Q: The target is a UPF0175 family protein, with this sequence: MNAVAYPLRIPQELIDLARIRAEEEYVDQATALRQMLRAGAEDYVLHLVKDGRISSGKAAELLGQSMYDVIRLARKRGMELGATPEQEANASKTAEKLARKLKAR

The starting minibinder is: SVFTEEESDRLVAIGLKGAAGFEELYDAIVELILKYEKDYSVGEILTDLVKVAIRVILLKPDAVSSLIIILFNLFDQEDVEQTIEDVLN

Computed backbone of the complex, before any changes:
């Protein structure tokens, strides 16, 4: 995984929390900050899946994880990754298209 | 082919339940994805799932919506639609 430098002004309370985490996890503070950022990114991407904005497969790509990891993370957080009304509507259209193609054969 | 005949037949049987079997179908599909994702590509797994959908629609057309909904939830809609075209052509 490639890393890039991206300077940020970070609120002091997050710096203090990162220090506490670093001490508890026996890692340096930069590592603790990356862990907190990673956890936030996971939460955000899972909410995109829940809202139907991306698939679980796309979430796995964005997070650099397997689909197993994404599904497991969602279940661990109590998120249901069910279909949205838009997904239901689009699925009905695709089912009708498929049925017509099979009938024409 | 990724799935065994028994695994595919099980998915078809659940799929024929339509909406009543939605959660059972979802869990069964997730189980197979987790079983095979280390050895097969997403596209190979999706291809077998689309073949199951074709079997379901040929037997009971009004039951297939649940399976396609699940596929759109788990995979990109464009990939599902492309895979359907690839299997039919």
């Amino acid at each position: 995984m490639n890393a890039v430098a991206y300077p940020l002004r970070i609120p002091q309370e997050l710096i203090d929390l990162a220090r506490i985490r670093a001490e508890e996890e026996y890692v340096d503070q930069a590592t603790a900050l990356r862990q907190m950022l990673r956890a936030g990114a996971e939460d955000y991407v899972l909410h995109l899946v829940k809202d139907g904005r991306i698939s679980s497969g796309k979430a796995a790509e964005l997070l650099g994880q397997s689909m197993y990891d994404v599904i497991r993370l969602a279940r661990k957080r109590g998120m249901e990754l069910g279909a949205t009304p838009e997904q239901e509507a689009n699925a009905s259209k695709t089912a009708e298209k498929l049925a017509r193609k099979l009938k024409a054969r | 082919s990724v799935f065994t005949e028994e695994e595919s037949d099980r998915l078809v049987a659940i799929g024929l339940k339509g909406a009543a079997g939605f959660e059972e179908l979802y869990d069964a599909i997730v189980e197979l994805i987790l079983k095979y994702e280390k050895d097969y590509s997403v596209g190979e797994i999706l291809t077998d799932l689309v073949k199951v959908a074709i079997r379901v629609i040929l037997l009971k057309p009004d039951a297939v919506s649940s399976l396609i909904i699940i596929l759109f939830n788990l995979f990109d809609q464009e990939d599902v639609e492309q895979t359907i075209e690839d299997v039919l052509n």

A: All structures and binding changes here are computed rather than measured, reflecting how a prediction rates each variant's interface.

Q: Trial 1 changes the binder by L34D/I69W. L34 rests on target Y68, and I69 on target A83, E88 and A91. What happens?

A: Predicted binding is essentially unchanged, so the start remains the working design. D34 still meets target Y68, while W69 spreads over target L81, G82, A83, Q87 and A91. Contacts lost elsewhere may offset tryptophan's wider reach.

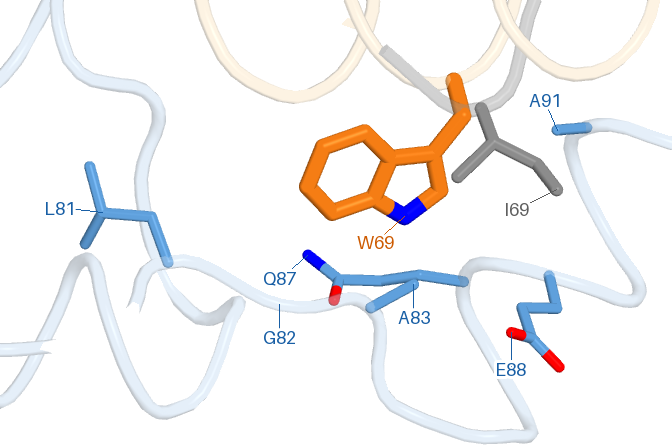
Binder I69W, old side chain gray and new orange, with target L81, G82, A83, Q87, E88 and A91 in blue. The close-ups each come from a single predicted structure, whose polar contacts are dashed; only those that persist from model to model count as bonds in the text.

Q: Trial 2 is E37S/L88D. E37 hydrogen-bonds to the target's M67 backbone; L88 touches target L98 and K101 and makes a backbone hydrogen bond with R105.

A: The pair is predicted to impair binding and is dropped. The binder's placement is too uncertain to read new contacts. A charge beside target L98 or serine's shorter reach could be responsible.

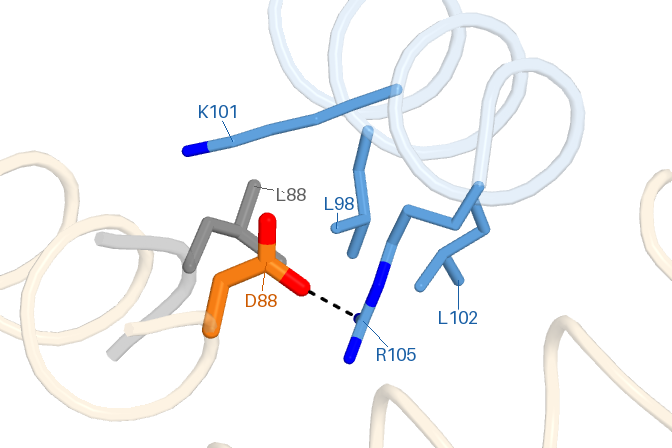
Binder L88D with target L98, K101, L102 and R105.

Q: What about trial 3, V64R/I68A? V64 grazes target A95, and I68 lies against target A91, T94 and A95.

A: It scores level with the working design and is not kept. R64 now leans on target A95, while A68 retains only target A91. The long arginine may cover some of the surface that alanine vacates.

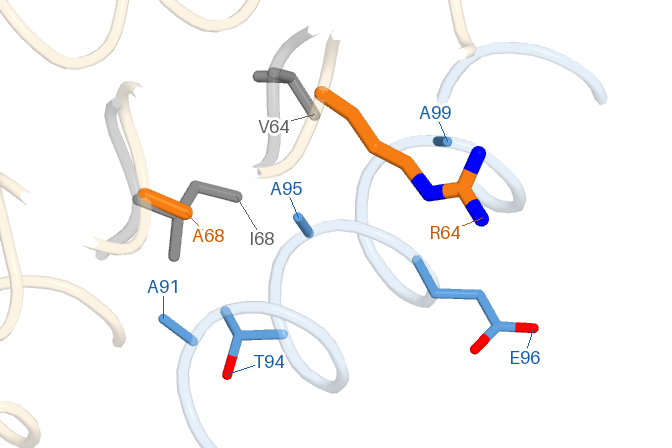
Binder V64R/I68A with target A91, T94, A95, E96 and A99.

Q: Trial 4 is I68M/I69A, replacing neighbouring isoleucines that together touch target A83, E88, A91, T94 and A95.

A: The modelled interface improves, and this becomes the working design. M68 keeps target A91, T94 and A95, and A69 touches only target E88. Binder I57, F75 and I84 gain contacts with target L102, M67 and L98 respectively. Less bulk at 69 may let the helices settle differently, though neither change is tested alone.

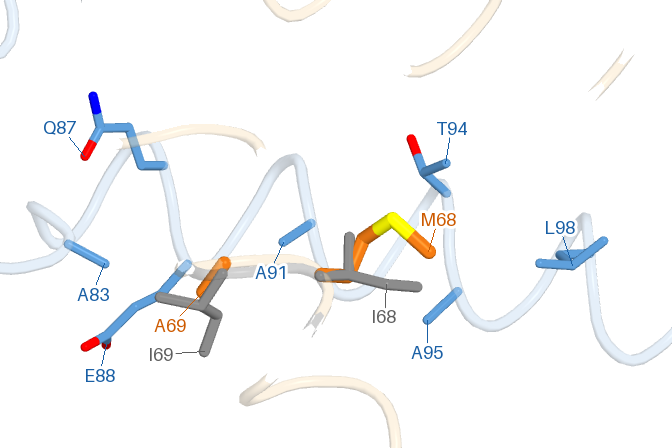
Binder I68M/I69A with target A83, E88, A91, T94 and A95.

Q: In trial 5, L58E puts a charge on helix 3, where leucine touches target L102. Does it matter?

A: Predicted binding holds steady, and the working design stays. E58 has no lasting target contact, suggesting that the leucine contributes little.

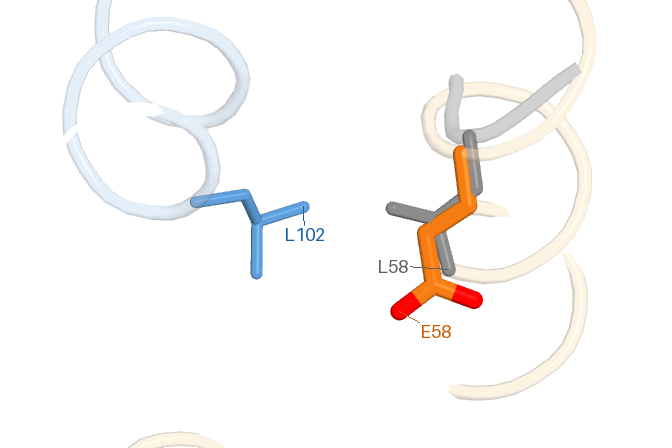
Binder L58E with target L102.

Q: Trial 6 is D27Y, on helix 2. The aspartate forms a salt bridge with target R75.

A: The change is expected neither to help nor to hurt, and is left out. Y27 lies against target R75, so packing may substitute for the charge pair.

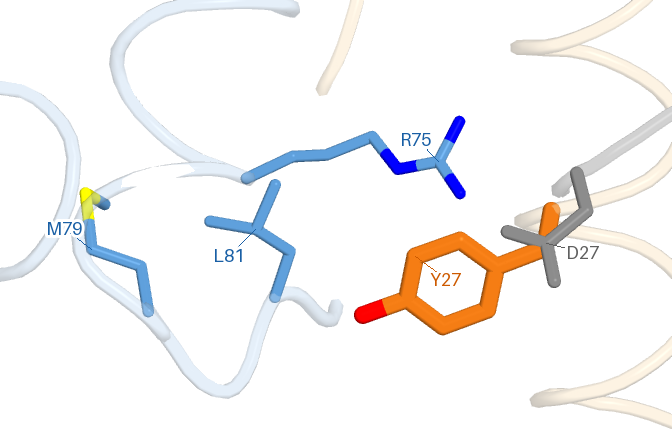
Binder D27Y with target R75, M79 and L81.

Q: Trial 7, L34G, removes the helix 2 side chain that rests on target Y68. How does that fare?

A: Predicted binding is greatly improved, and the change is carried forward. G34 hardly reaches target Y68, but binder E37 gains a hydrogen bond to the target's M67 backbone, and binder F22 meets target G82. Glycine usually costs helix stability, yet here the room it leaves probably allows a closer fit.

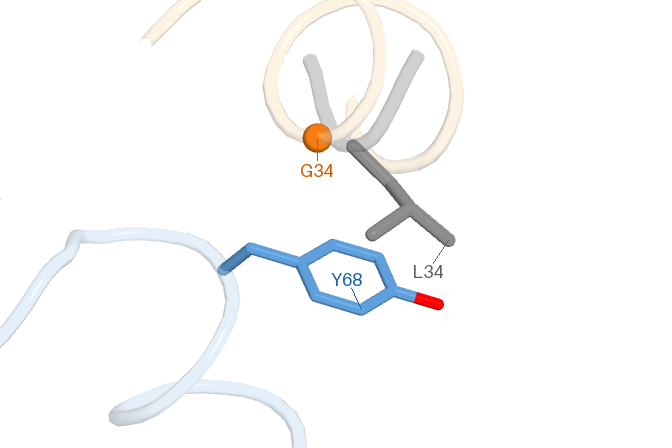
Binder L34G with target Y68.

Q: Trial 8 is E81G/L88Y, both on helix 5. E81 hydrogen-bonds to target T94, and L88 sits against target L98, K101 and R105.

A: It scores below the working design and is set aside. G81 loses the hydrogen bond, and Y88 contacts target K101, L102 and R105 but leaves L98. Either loss could matter, as could a helix loosened by glycine.

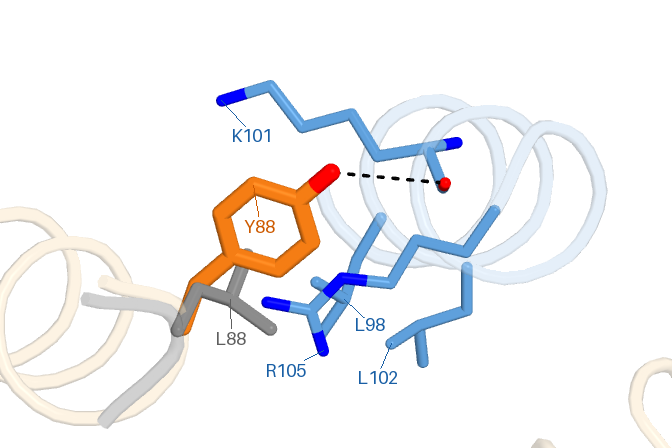
Binder L88Y with target L98, K101, L102 and R105.

Q: Trial 9, F72Y, adds a hydroxyl to the helix 4 ring lying on target N90, A91 and T94. What follows?

A: The modelled interface deteriorates, so phenylalanine stays. Y72 reaches target Q87 and hydrogen-bonds to target T94, while binder E81 loses its own bond to that threonine. The hydroxyl may be displacing a better partner.

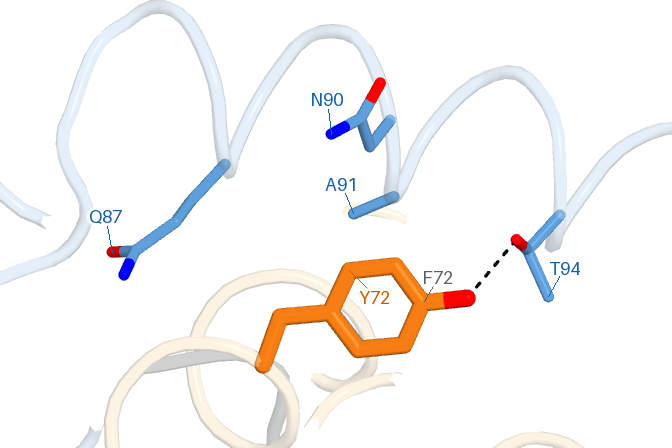
Binder F72Y with target Q87, N90, A91 and T94.

Q: Trial 10 is I57F/E81Q. I57, on helix 3, touches target L98, A99 and L102, and E81 bonds to target T94.

A: Predicted binding is sharply reduced, and neither change is kept. Both new residues retain those partners, but binder I54 and L58 lose target L102, and binder M68 loses target A95. The larger ring may wedge the helices apart, although the lost charge at 81 could also contribute.

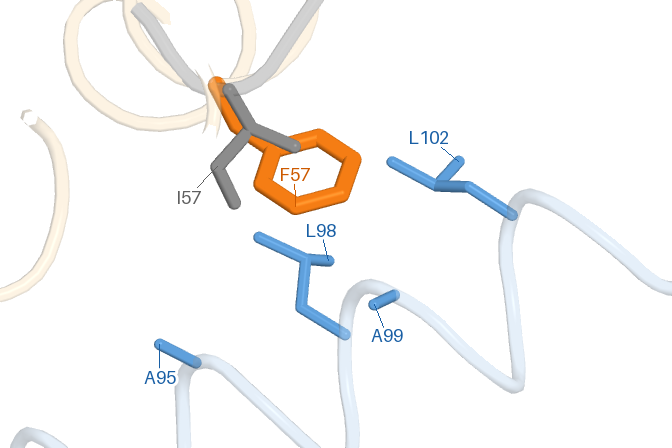
Binder I57F with target A95, L98, A99 and L102.

Q: And trial 11, Y26D/G34Y? On helix 2, Y26 touches target L81, and G34 just brushes target Y68.

A: This is expected to hurt considerably and is discarded. D26 forms a salt bridge with target R75 as binder D27 loses its own, and Y34 presses on target Y68. Refilling the space at 34 plausibly undoes the closer fit, but removing the ring at 26 may cost something too.

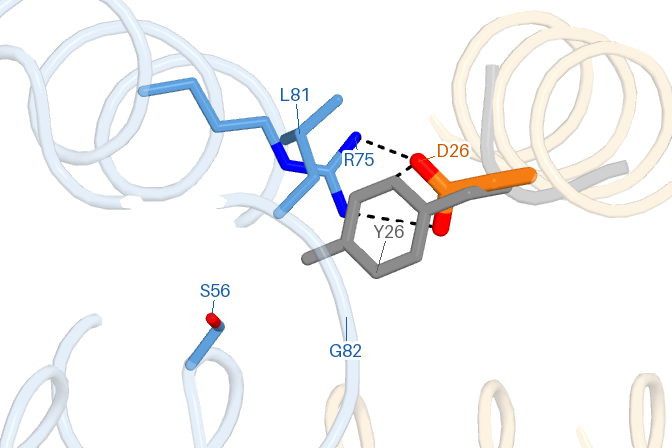
Binder Y26D with target S56, R75, L81 and G82.

Q: Trial 12 is L74V/F75T, where helix 4 runs into a loop. L74 shares a backbone hydrogen bond with target G57, and F75 contacts target M67.

A: It scores far below the working design, which stands. V74 preserves the backbone bond, but T75 only skims target S55, and binder E37 loses its bond to the target's Y68 backbone. Losing aromatic packing against methionine is a likely cause, though branched valine also suits helices less well than leucine.

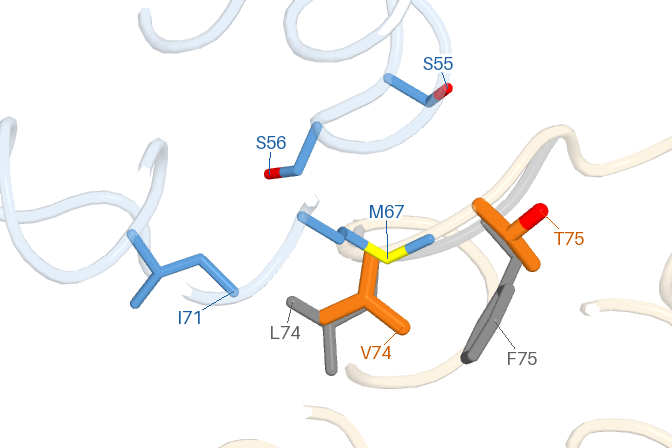
Binder L74V/F75T with target S55, S56, M67 and I71.

Q: Trial 13, I57A, shortens the side chain facing target L98, A99 and L102. What is the effect?

A: The modelled interface is about as good as before, and isoleucine stays. A57 reaches only target L98, while binder I54 and V64 pick up target L98 and A95 respectively. Nearby residues seem able to compensate for a smaller side chain.

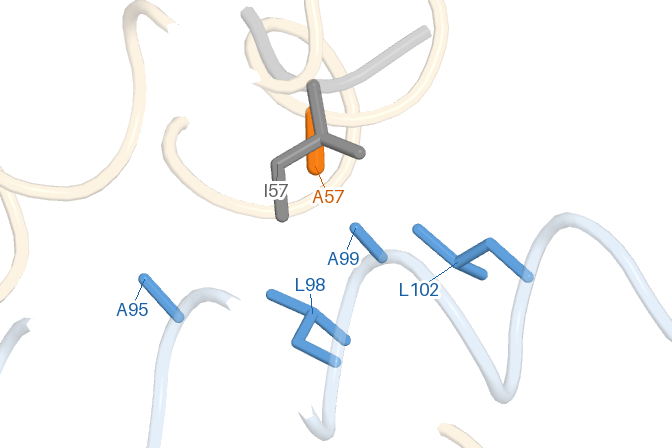
Binder I57A with target A95, L98, A99 and L102.

Q: Trial 14 is F22Q/M68I. F22, on helix 2, touches target G82, and M68 covers target A91, T94 and A95.

A: The pair is predicted to improve binding and joins the working design. Q22 hydrogen-bonds to target E88, and the restored I68 keeps methionine's partners. The new polar contact may explain the gain, but the two changes cannot be separated.

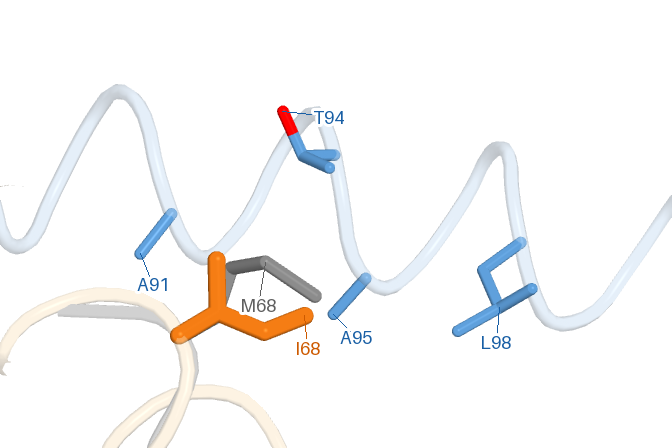
Binder M68I with target A91, T94, A95 and L98.

Q: Trial 15 is V42R/I57A, both on helix 3. V42 has no stable target contact, while I57 still meets target L98, A99 and L102.

A: Predicted binding is much the same, so neither is adopted. R42 forms a salt bridge with target E61, bonds to the target's G57 backbone and touches its M67; A57 again keeps only target L98. The added contacts bring no evident gain, and do not themselves explain why.

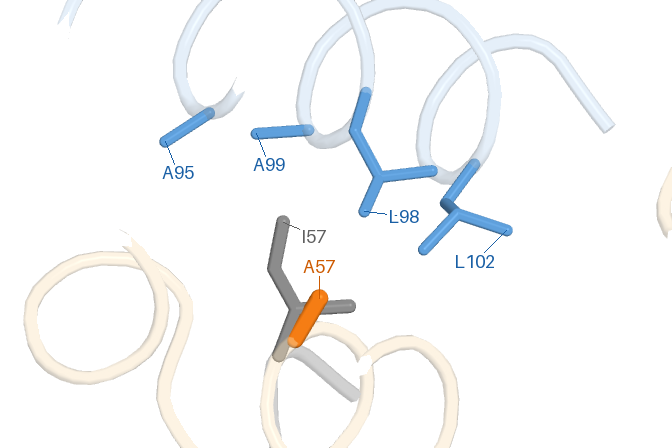
Binder I57A with target A95, L98, A99 and L102.

Q: How about trial 16, I33L/D76L? I33, on helix 2, rests on target M67, and the loop residue D76 hydrogen-bonds to target S55.

A: The modelled interface deteriorates markedly, and the pair is rejected. L33 still meets target M67, but L76 scarcely reaches target S55, and binder N73 loses its backbone bond with target S56. Aspartate may anchor this polar stretch, though an effect of I33L cannot be excluded.

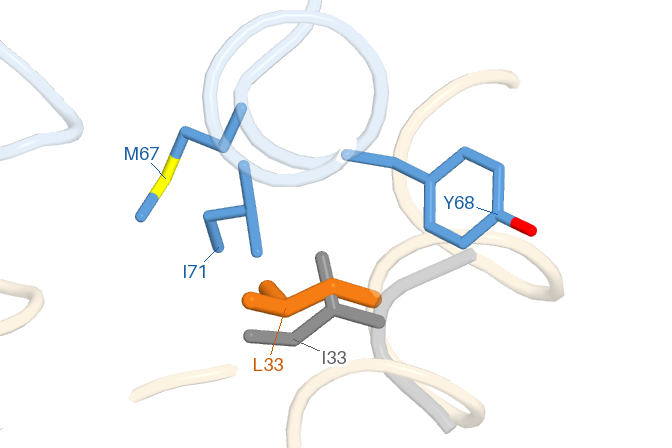
Binder I33L with target M67, Y68 and I71.

Q: Which variant ranks highest overall?

A: The working design from trial 14, which scores far above the start and differs from it by F22Q/L34G/I69A: SVFTEEESDRLVAIGLKGAAGQEELYDAIVELIGKYEKDYSVGEILTDLVKVAIRVILLKPDAVSSLIAILFNLFDQEDVEQTIEDVLN

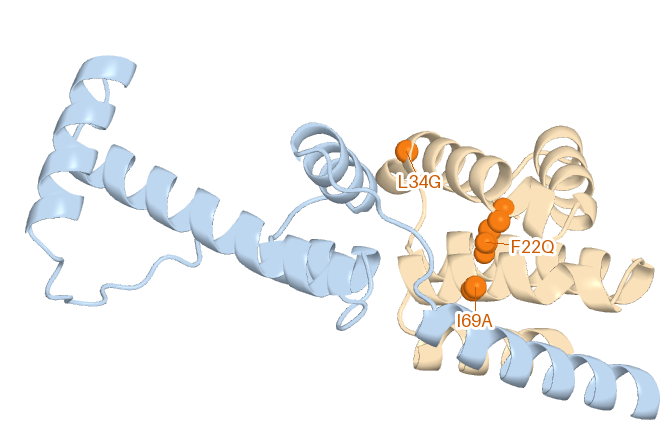
The final complex, target pale blue and binder pale orange, with the changed positions F22Q/L34G/I69A as orange spheres.

Q: What does this target want from a binder?

A: The predictions favor close hydrophobic packing on two surfaces. Binder V30, I33 and F75 cover the target's M67, Y68 and I71 patch. Binder I57, I68, F72 and L88 follow the target helix through A91, T94, L98 and L102. Around them, polar residues supply hydrogen bonds: binder Q22 to target E88, binder E37 to the target's M67 and Y68 backbone, binder D76 to target S55, and binder E81 to target T94. The backbones of binder N73 and L74 pair with target S56 and G57.

The clearest predicted preferences in the binder are glycine over leucine at 34 and phenylalanine over tyrosine at 72. Alanine at 69 and glutamine at 22 are favored too, though only as parts of pairs, while D27Y, I57A and L58E are tolerated. Paired changes also argue against bulky rings at 34 or 57, removing the rings at 26 or 75, replacing L88, and giving up the acidic side chains at 37, 76 or 81.